Designing a minibinder for a secreted Mesorhizobium protein

How does a binder grip a surface that is already comfortable in water? This site, on a secreted protein from Mesorhizobium, mixes many acidic and polar side chains with a few arginines and nonpolar groups. Any polar group that a binder covers gives up water and needs a suitable partner in exchange.

The target sequence is: MQRLQHIGRLSVAAILSLSAITTSTATAKPFTYVNARFGQSCTFPDEIFSDPLPEPENGDGQQWLSADGAELTCSGINNVDDETPRSFVDEEKTSTEAGYKVTYSKTGKNWAVLSGTRDGKIFYERRLFGKDGVIRTVFIEYPPSLKTKYDPLVGAIAKSLRGP

The starting design, a helical minibinder of 86 residues, is: DDDDDDDVGLTPEEREFVDELMRLKERLAAKGYIATGALVRRAIRSTRARARAAAGDDDEEESRERAEALRARRARLERRVEENEQ

Computed backbone of the complex, before any changes:
Amino acid sequence: MQRLQHIGRLSVAAILSLSAITTSTATAKPFTYVNARFGQSCTFPDEIFSDPLPEPENGDGQQWLSADGAELTCSGINNVDDETPRSFVDEEKTSTEAGYKVTYSKTGKNWAVLSGTRDGKIFYERRLFGKDGVIRTVFIEYPPSLKTKYDPLVGAIAKSLRGP
Amino acid sequence: DDDDDDDVGLTPEEREFVDELMRLKERLAAKGYIATGALVRRAIRSTRARARAAAGDDDEEESRERAEALRARRARLERRVEENEQ
């Protein structure tokens, strides 16, 4: 009577295999950076942009790198020359700087967006032209080889840029 | 190490300005400045691009106007850098 040995052992093994399919789509809350000097905030997945660079001594913003070579910058600067969304975009589009090309631009009342290529990388940039005389910027750049990964992320990150 | 093509068409005054901006760029990078550093890098590239476009023009009046425009741009950049180092 050899009936007992086969059944008992295999039942235990089958139960353990059910826990392998937990999809861990990251439901982690995105990280929000808030700048103490100028008050800009940017929201992004910090499990992707996980490597903050050293803080600038003048506190104008922060930069993060991803493990695979993308970068994100959230910064502010005083609008000393009274730039407008239009004057900013016009200056960038007419630039003769080598390795720099704007391929998309759009302006609103108090904001501008640009995208294009810089030194062989894809960039996307949004600026807010604050009533308080501060220009606040989110800038994202990545190699073309990472386009499939980062293109879907840049819209939400750029739209997250806020002033105080 | 700079490429000689980067200096095509620079006047002596423009070359001095670029050299000053290169030193400033190094100092701002050591401090990690983001937006101010970008201003200085842009000014270097813009000055070189304008000089390249103006290369070969020997008109005395045009040279004077060019030098005055450079000094105006220099004063504006210095003010922007100073205002943002606070």

All structures and binding effects here are computed estimates that only experiments could confirm. Each variant is made from the parent sequence, meaning the best design so far, and compared with it. Residues belong to the binder unless they are identified as the target's.

Is the predicted effect of R76N/N84F on affinity positive, negative or null? Negative. In helix 4, R76 only grazes target D81, but N84 hydrogen-bonds to both the side chain and backbone of target N78. Phenylalanine's ring cannot replace those bonds, which may be why the variant has no reliable pose, although the two replacements are not tested separately.

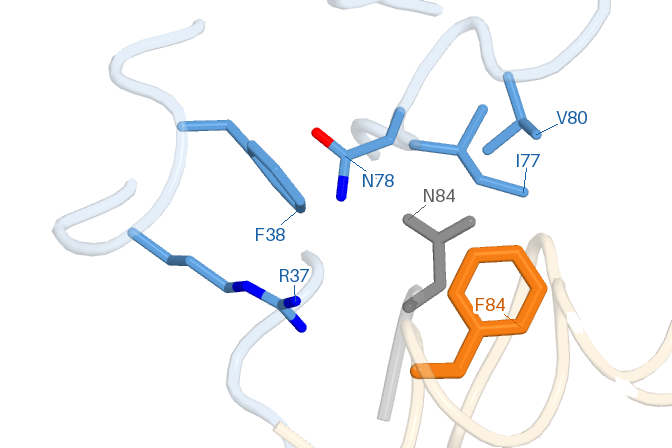
N84F laid onto the parent's pose, with the old side chain gray, the new one orange, and target R37, F38, I77, N78 and V80 blue. Dashes in these pictures mark polar contacts in a single prediction; the text follows the consensus of the predictions, so the two can differ.

Does I34P leave predicted binding better or worse? Worse. I34, in helix 3, nestles against target P56, G61, Q62 and T73, and its backbone hydrogen-bonds to target D60. Proline has less reach and lacks a backbone NH, so it plausibly disturbs both roles. The variant cannot be placed on the target with confidence.

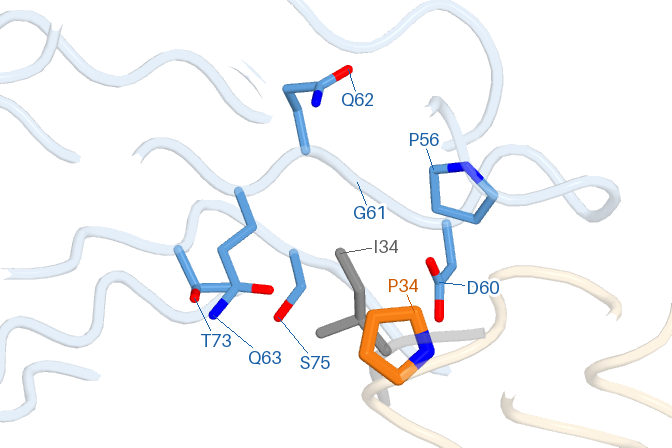
I34P laid onto the parent's pose, near target P56, D60, G61, Q62 and T73.

True or false: is R80E expected to outperform the parent sequence? True, and it is carried forward. R80 in helix 4 forms salt bridges with target D81 and E83. Glutamate gives these up, lying instead against target I77, N78 and V80 and hydrogen-bonding to that asparagine. R45 and S46 also gain packing contacts, so a better overall fit may outweigh the lost charge pairs.

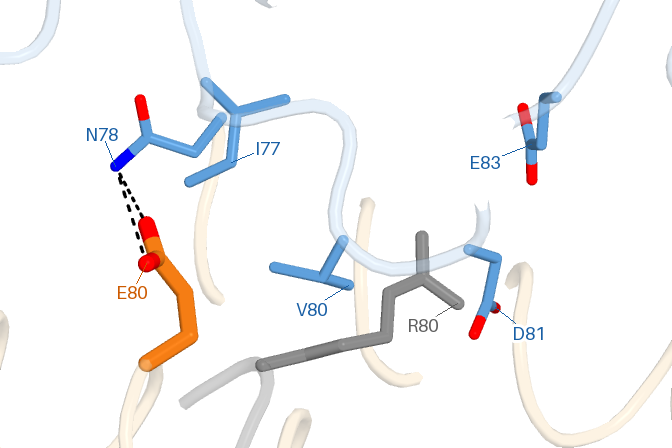
R80E with target I77, N78, V80, D81 and E83.

Is G32R enhancing, neutral or detrimental for modelled affinity? Enhancing, so it joins the parent sequence. The loop glycine has no lasting contact, whereas arginine rests on target P54 and P56 and hydrogen-bonds to the backbone of target E55. Its long nonpolar stem and polar tip seem well matched to proline rings beside an exposed backbone.

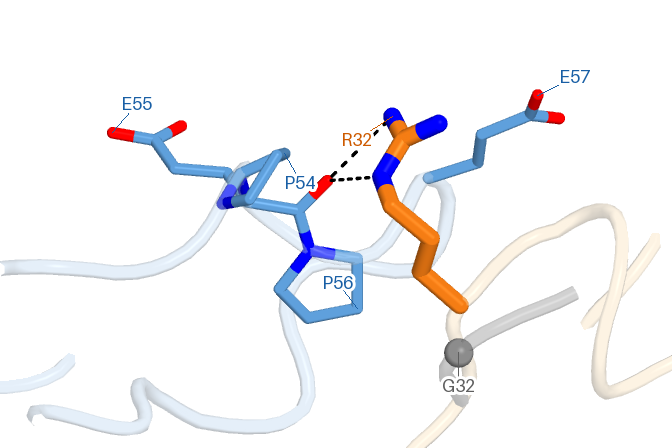
G32R with target P54, E55, P56 and E57.

What sign does the computed effect of R50Y on affinity take? Negative. R50 in helix 3 just brushes target E91, and tyrosine finds no stable partner. Removing a positive charge near an acid may cost some attraction, and T36 loses hydrogen bonds elsewhere, but the contacts give no firm explanation.

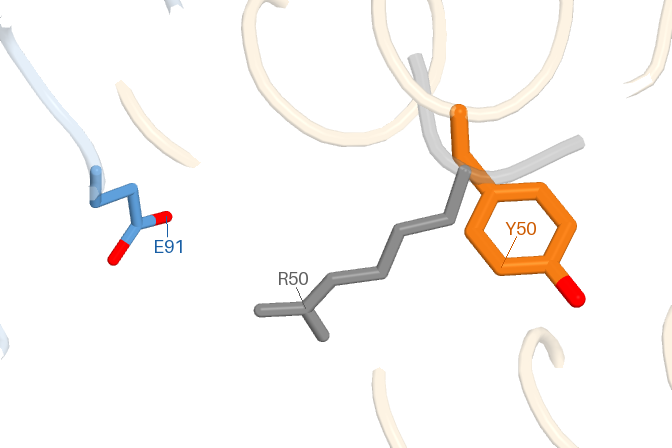
R50Y beside target E91.

Should we expect R41E/A49S to bind better or worse than the parent sequence? Better, and both helix 3 replacements are kept. Neither old residue engages the target steadily. S49 now hydrogen-bonds to the backbone of target T96, while E41 comes just within reach of target R118, where a negative charge is the more natural neighbor. Either or both could supply the gain.

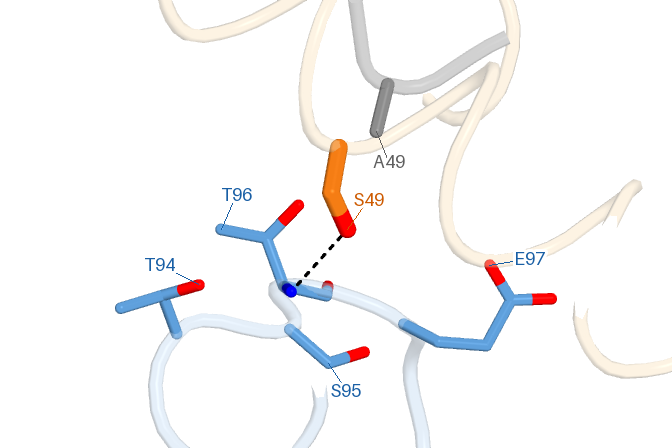
A49S with target T94, S95, T96 and E97.

Is it true that R79I would beat the parent sequence in predicted binding? No, the two roughly tie, and the parent stays. Neither arginine nor isoleucine holds a contact with the target from this helix 4 position, which probably explains why such a large chemical change matters so little.

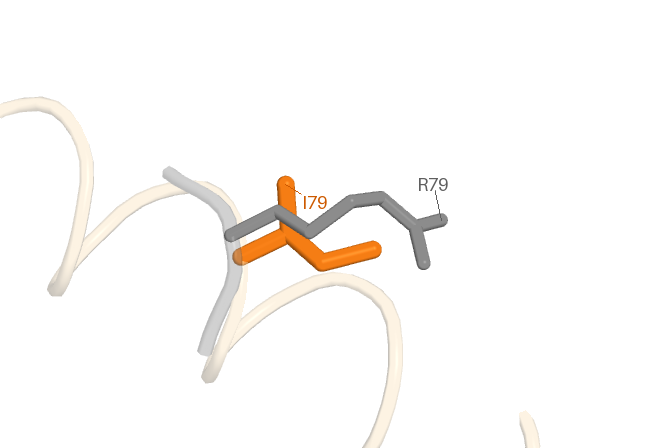
R79I, with no target residue close enough to draw.

How should we classify the predicted effect of A35K/R73E/E80R on affinity? Detrimental. K35 keeps alanine's contacts with target D60 and I77 but brings a positive charge close to target R127. E73 loses arginine's salt bridge to target D81, while the restored R80 trades a hydrogen bond with target N78 for a bridge to that same aspartate. The whole pose shifts, and no single replacement can take the blame.

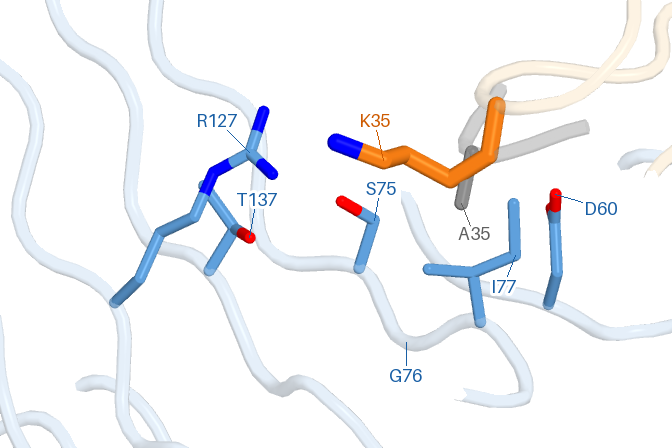
A35K with target D60, S75, I77 and R127.

Does E83D have a positive, negative or null effect on computed affinity? About null, so it is not kept. The binder's E83, in helix 4, makes only glancing contact with target N78, and the shorter aspartate has no steady partner. The charge is unchanged, and there is apparently little to lose.

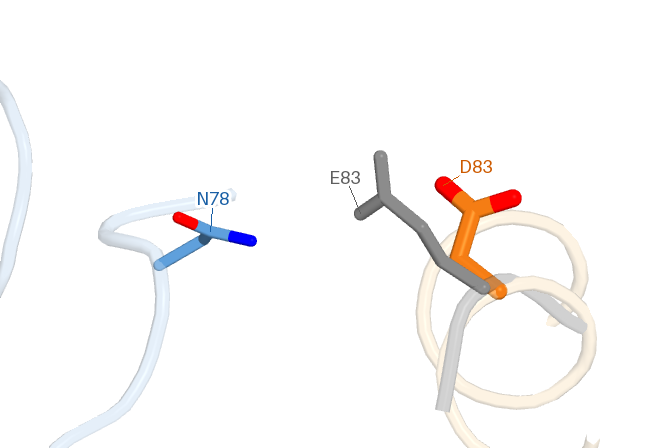
E83D near target N78.

Is modelled binding better or worse with A35L/R42M? Far worse, and no dependable pose emerges. In the parent, R42 reaches from helix 3 to form salt bridges with target E83, E91 and E92 while leaning on target F88. Methionine offers that acidic cluster no charge. Leucine may also crowd the spot where A35 meets target D60 and I77, so both replacements are suspects.

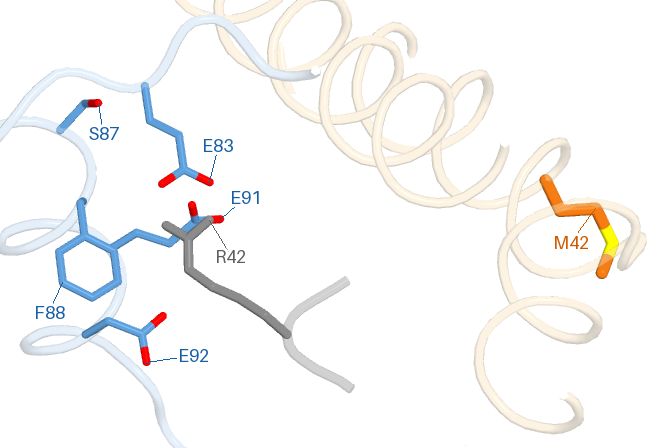
R42M laid onto the parent's pose, near target E83, F88, E91 and E92.

True or false: does R73Y outdo the parent sequence in predicted affinity? False, it underperforms. R73 in helix 4 lies against target D81 and forms a salt bridge with it, while tyrosine makes no lasting contact. The lost charge pair is a likely cause, consistent with the earlier variant containing R73E.

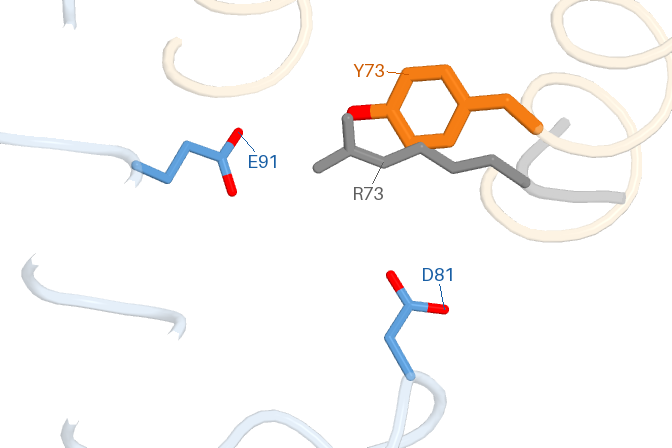
R73Y with target D81 and E91.

Would L39M count as enhancing, neutral or detrimental for computed affinity? Neutral, and leucine stays. L39 in helix 3 touches target I77 and V80, and methionine retains only the isoleucine contact. Either nonpolar side chain appears adequate to cover this small hydrophobic patch.

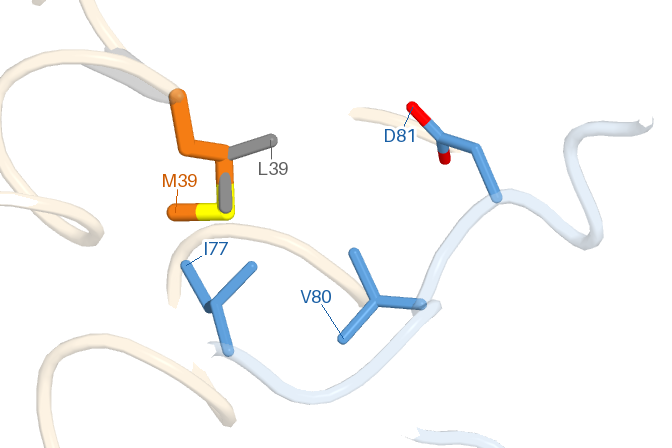
L39M with target I77, V80 and D81.

Is the expected effect of N84H on affinity positive, negative or null? Negative. In the current parent, N84 hydrogen-bonds to target R37 and N58. Histidine bonds to both as well and adds packing against the latter, so the contacts do not explain the decline.

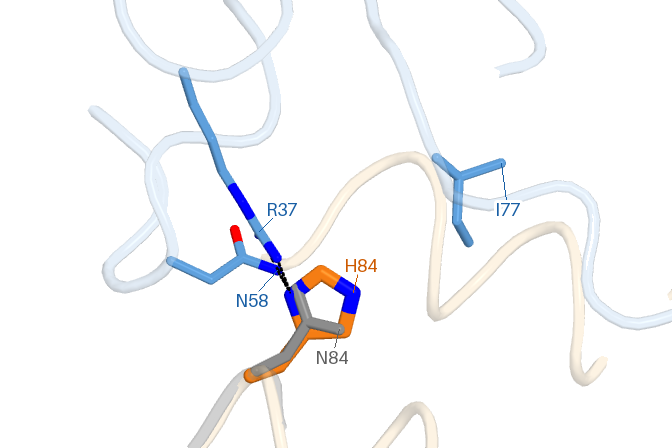
N84H with target R37, N58 and I77.

Does Y33S/R79I/E83L make predicted binding better or worse? Better, and all three are carried forward. L83 settles against target N78, which glutamate only skimmed. S33 gives up tyrosine's packing on target E57 and N58, and I79 hardly reaches target V80. Elsewhere, S49 and R52 gain hydrogen bonds to target T96. Since R79I alone was a tie, the other replacements look more influential, but neither is isolated.

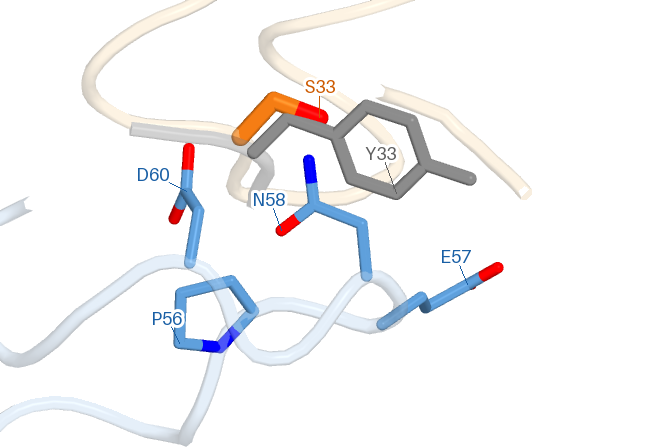
Y33S with target P56, E57, N58 and D60.

Is it true that T36A/E78L/L83E would surpass the parent sequence in modelled binding? No, it falls far behind. A36 in helix 3 exchanges threonine's faint contacts for a backbone hydrogen bond to target D60, and position 78 has no steady contact either way. Restoring glutamate at 83 loosens the packing on target N78. E41 and R42 also lose salt bridges to target R118 and E91 respectively, suggesting a disturbance that spreads beyond the replacements.

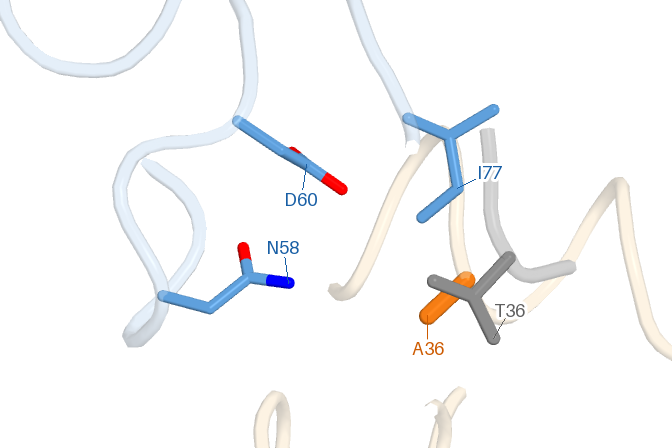
T36A with target N58, D60 and I77.

Is I34P/S46G predicted to be enhancing, neutral or detrimental for affinity? Strongly detrimental. P34 still touches target P56 and T73 but loses isoleucine's packing on target G61, Q62 and S75, along with the backbone bond to target D60. G46 retains little of serine's contact with target E91 and may destabilize helix 3. I34P already hurt on its own, so it probably contributes here.

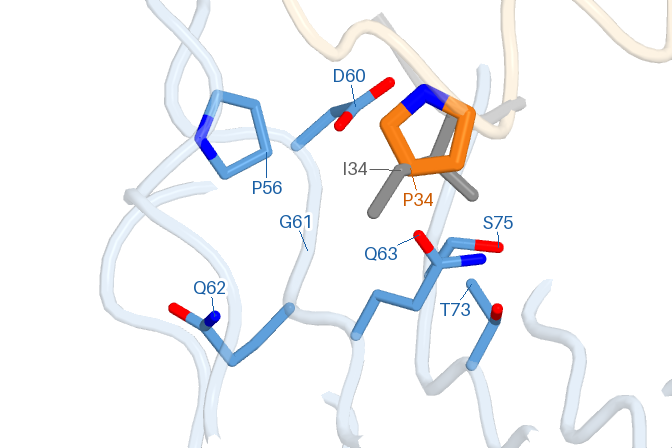
I34P with target P56, D60, G61, Q62, T73 and S75.

Is the computed effect of R45L/L83E/E85A on affinity positive, negative or null? Strongly negative. Leucine at 45 still meets target E97 but loses arginine's salt bridge to target E92 and its packing on target Y100. Glutamate at 83 leaves target N78 for target R37 and V80, and A85 loses glutamate's hydrogen bond to target N58. Each loss could matter, and their shares cannot be separated.

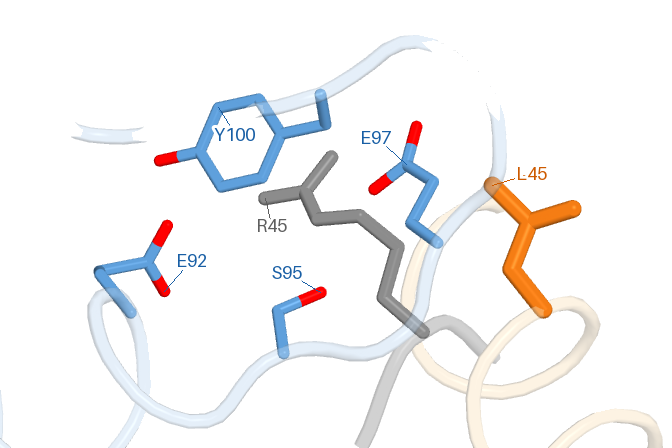
R45L with target E92, S95, E97 and Y100.

The best design overall carries G32R/Y33S/R41E/A49S/R79I/R80E/E83L. It has a confidently modelled interface and is predicted to bind far better than the start.

Its sequence is: DDDDDDDVGLTPEEREFVDELMRLKERLAAKRSIATGALVERAIRSTRSRARAAAGDDDEEESRERAEALRARRARLEIEVELNEQ

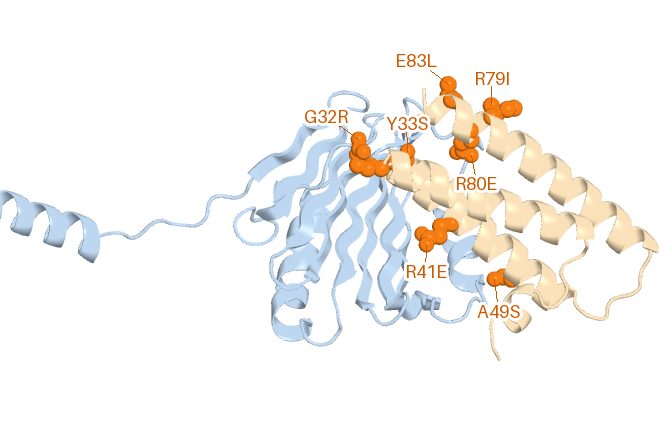
The final complex, with the target pale blue, the binder pale orange and the side chains that differ from the start as orange spheres.

So what does this target want from a binder? Around the start of helix 3, the predictions favor arginine at 32 against the target's prolines, isoleucine at 34 with its backbone bonded to target D60, and leucine or methionine at 39 over target I77. Alanine looks safest at 35, though larger residues are tested only alongside other replacements.

Facing the target's acids, the predictions favor arginines at 42, 45, 50 and 73, with the most direct evidence for the last two. They also favor the pairing of glutamate at 41, opposite target R118, with serine at 49, beside target T96. Around target N78, the preferred set is glutamate at 80, leucine at 83 and asparagine at 84.

The predictions argue against proline at 34, rings at 84 and removing the arginines that face acidic groups. Yet positive charge is not favored everywhere on this acidic site: at 80, a glutamate that fits its neighbors is predicted to bind better than a salt-bridging arginine.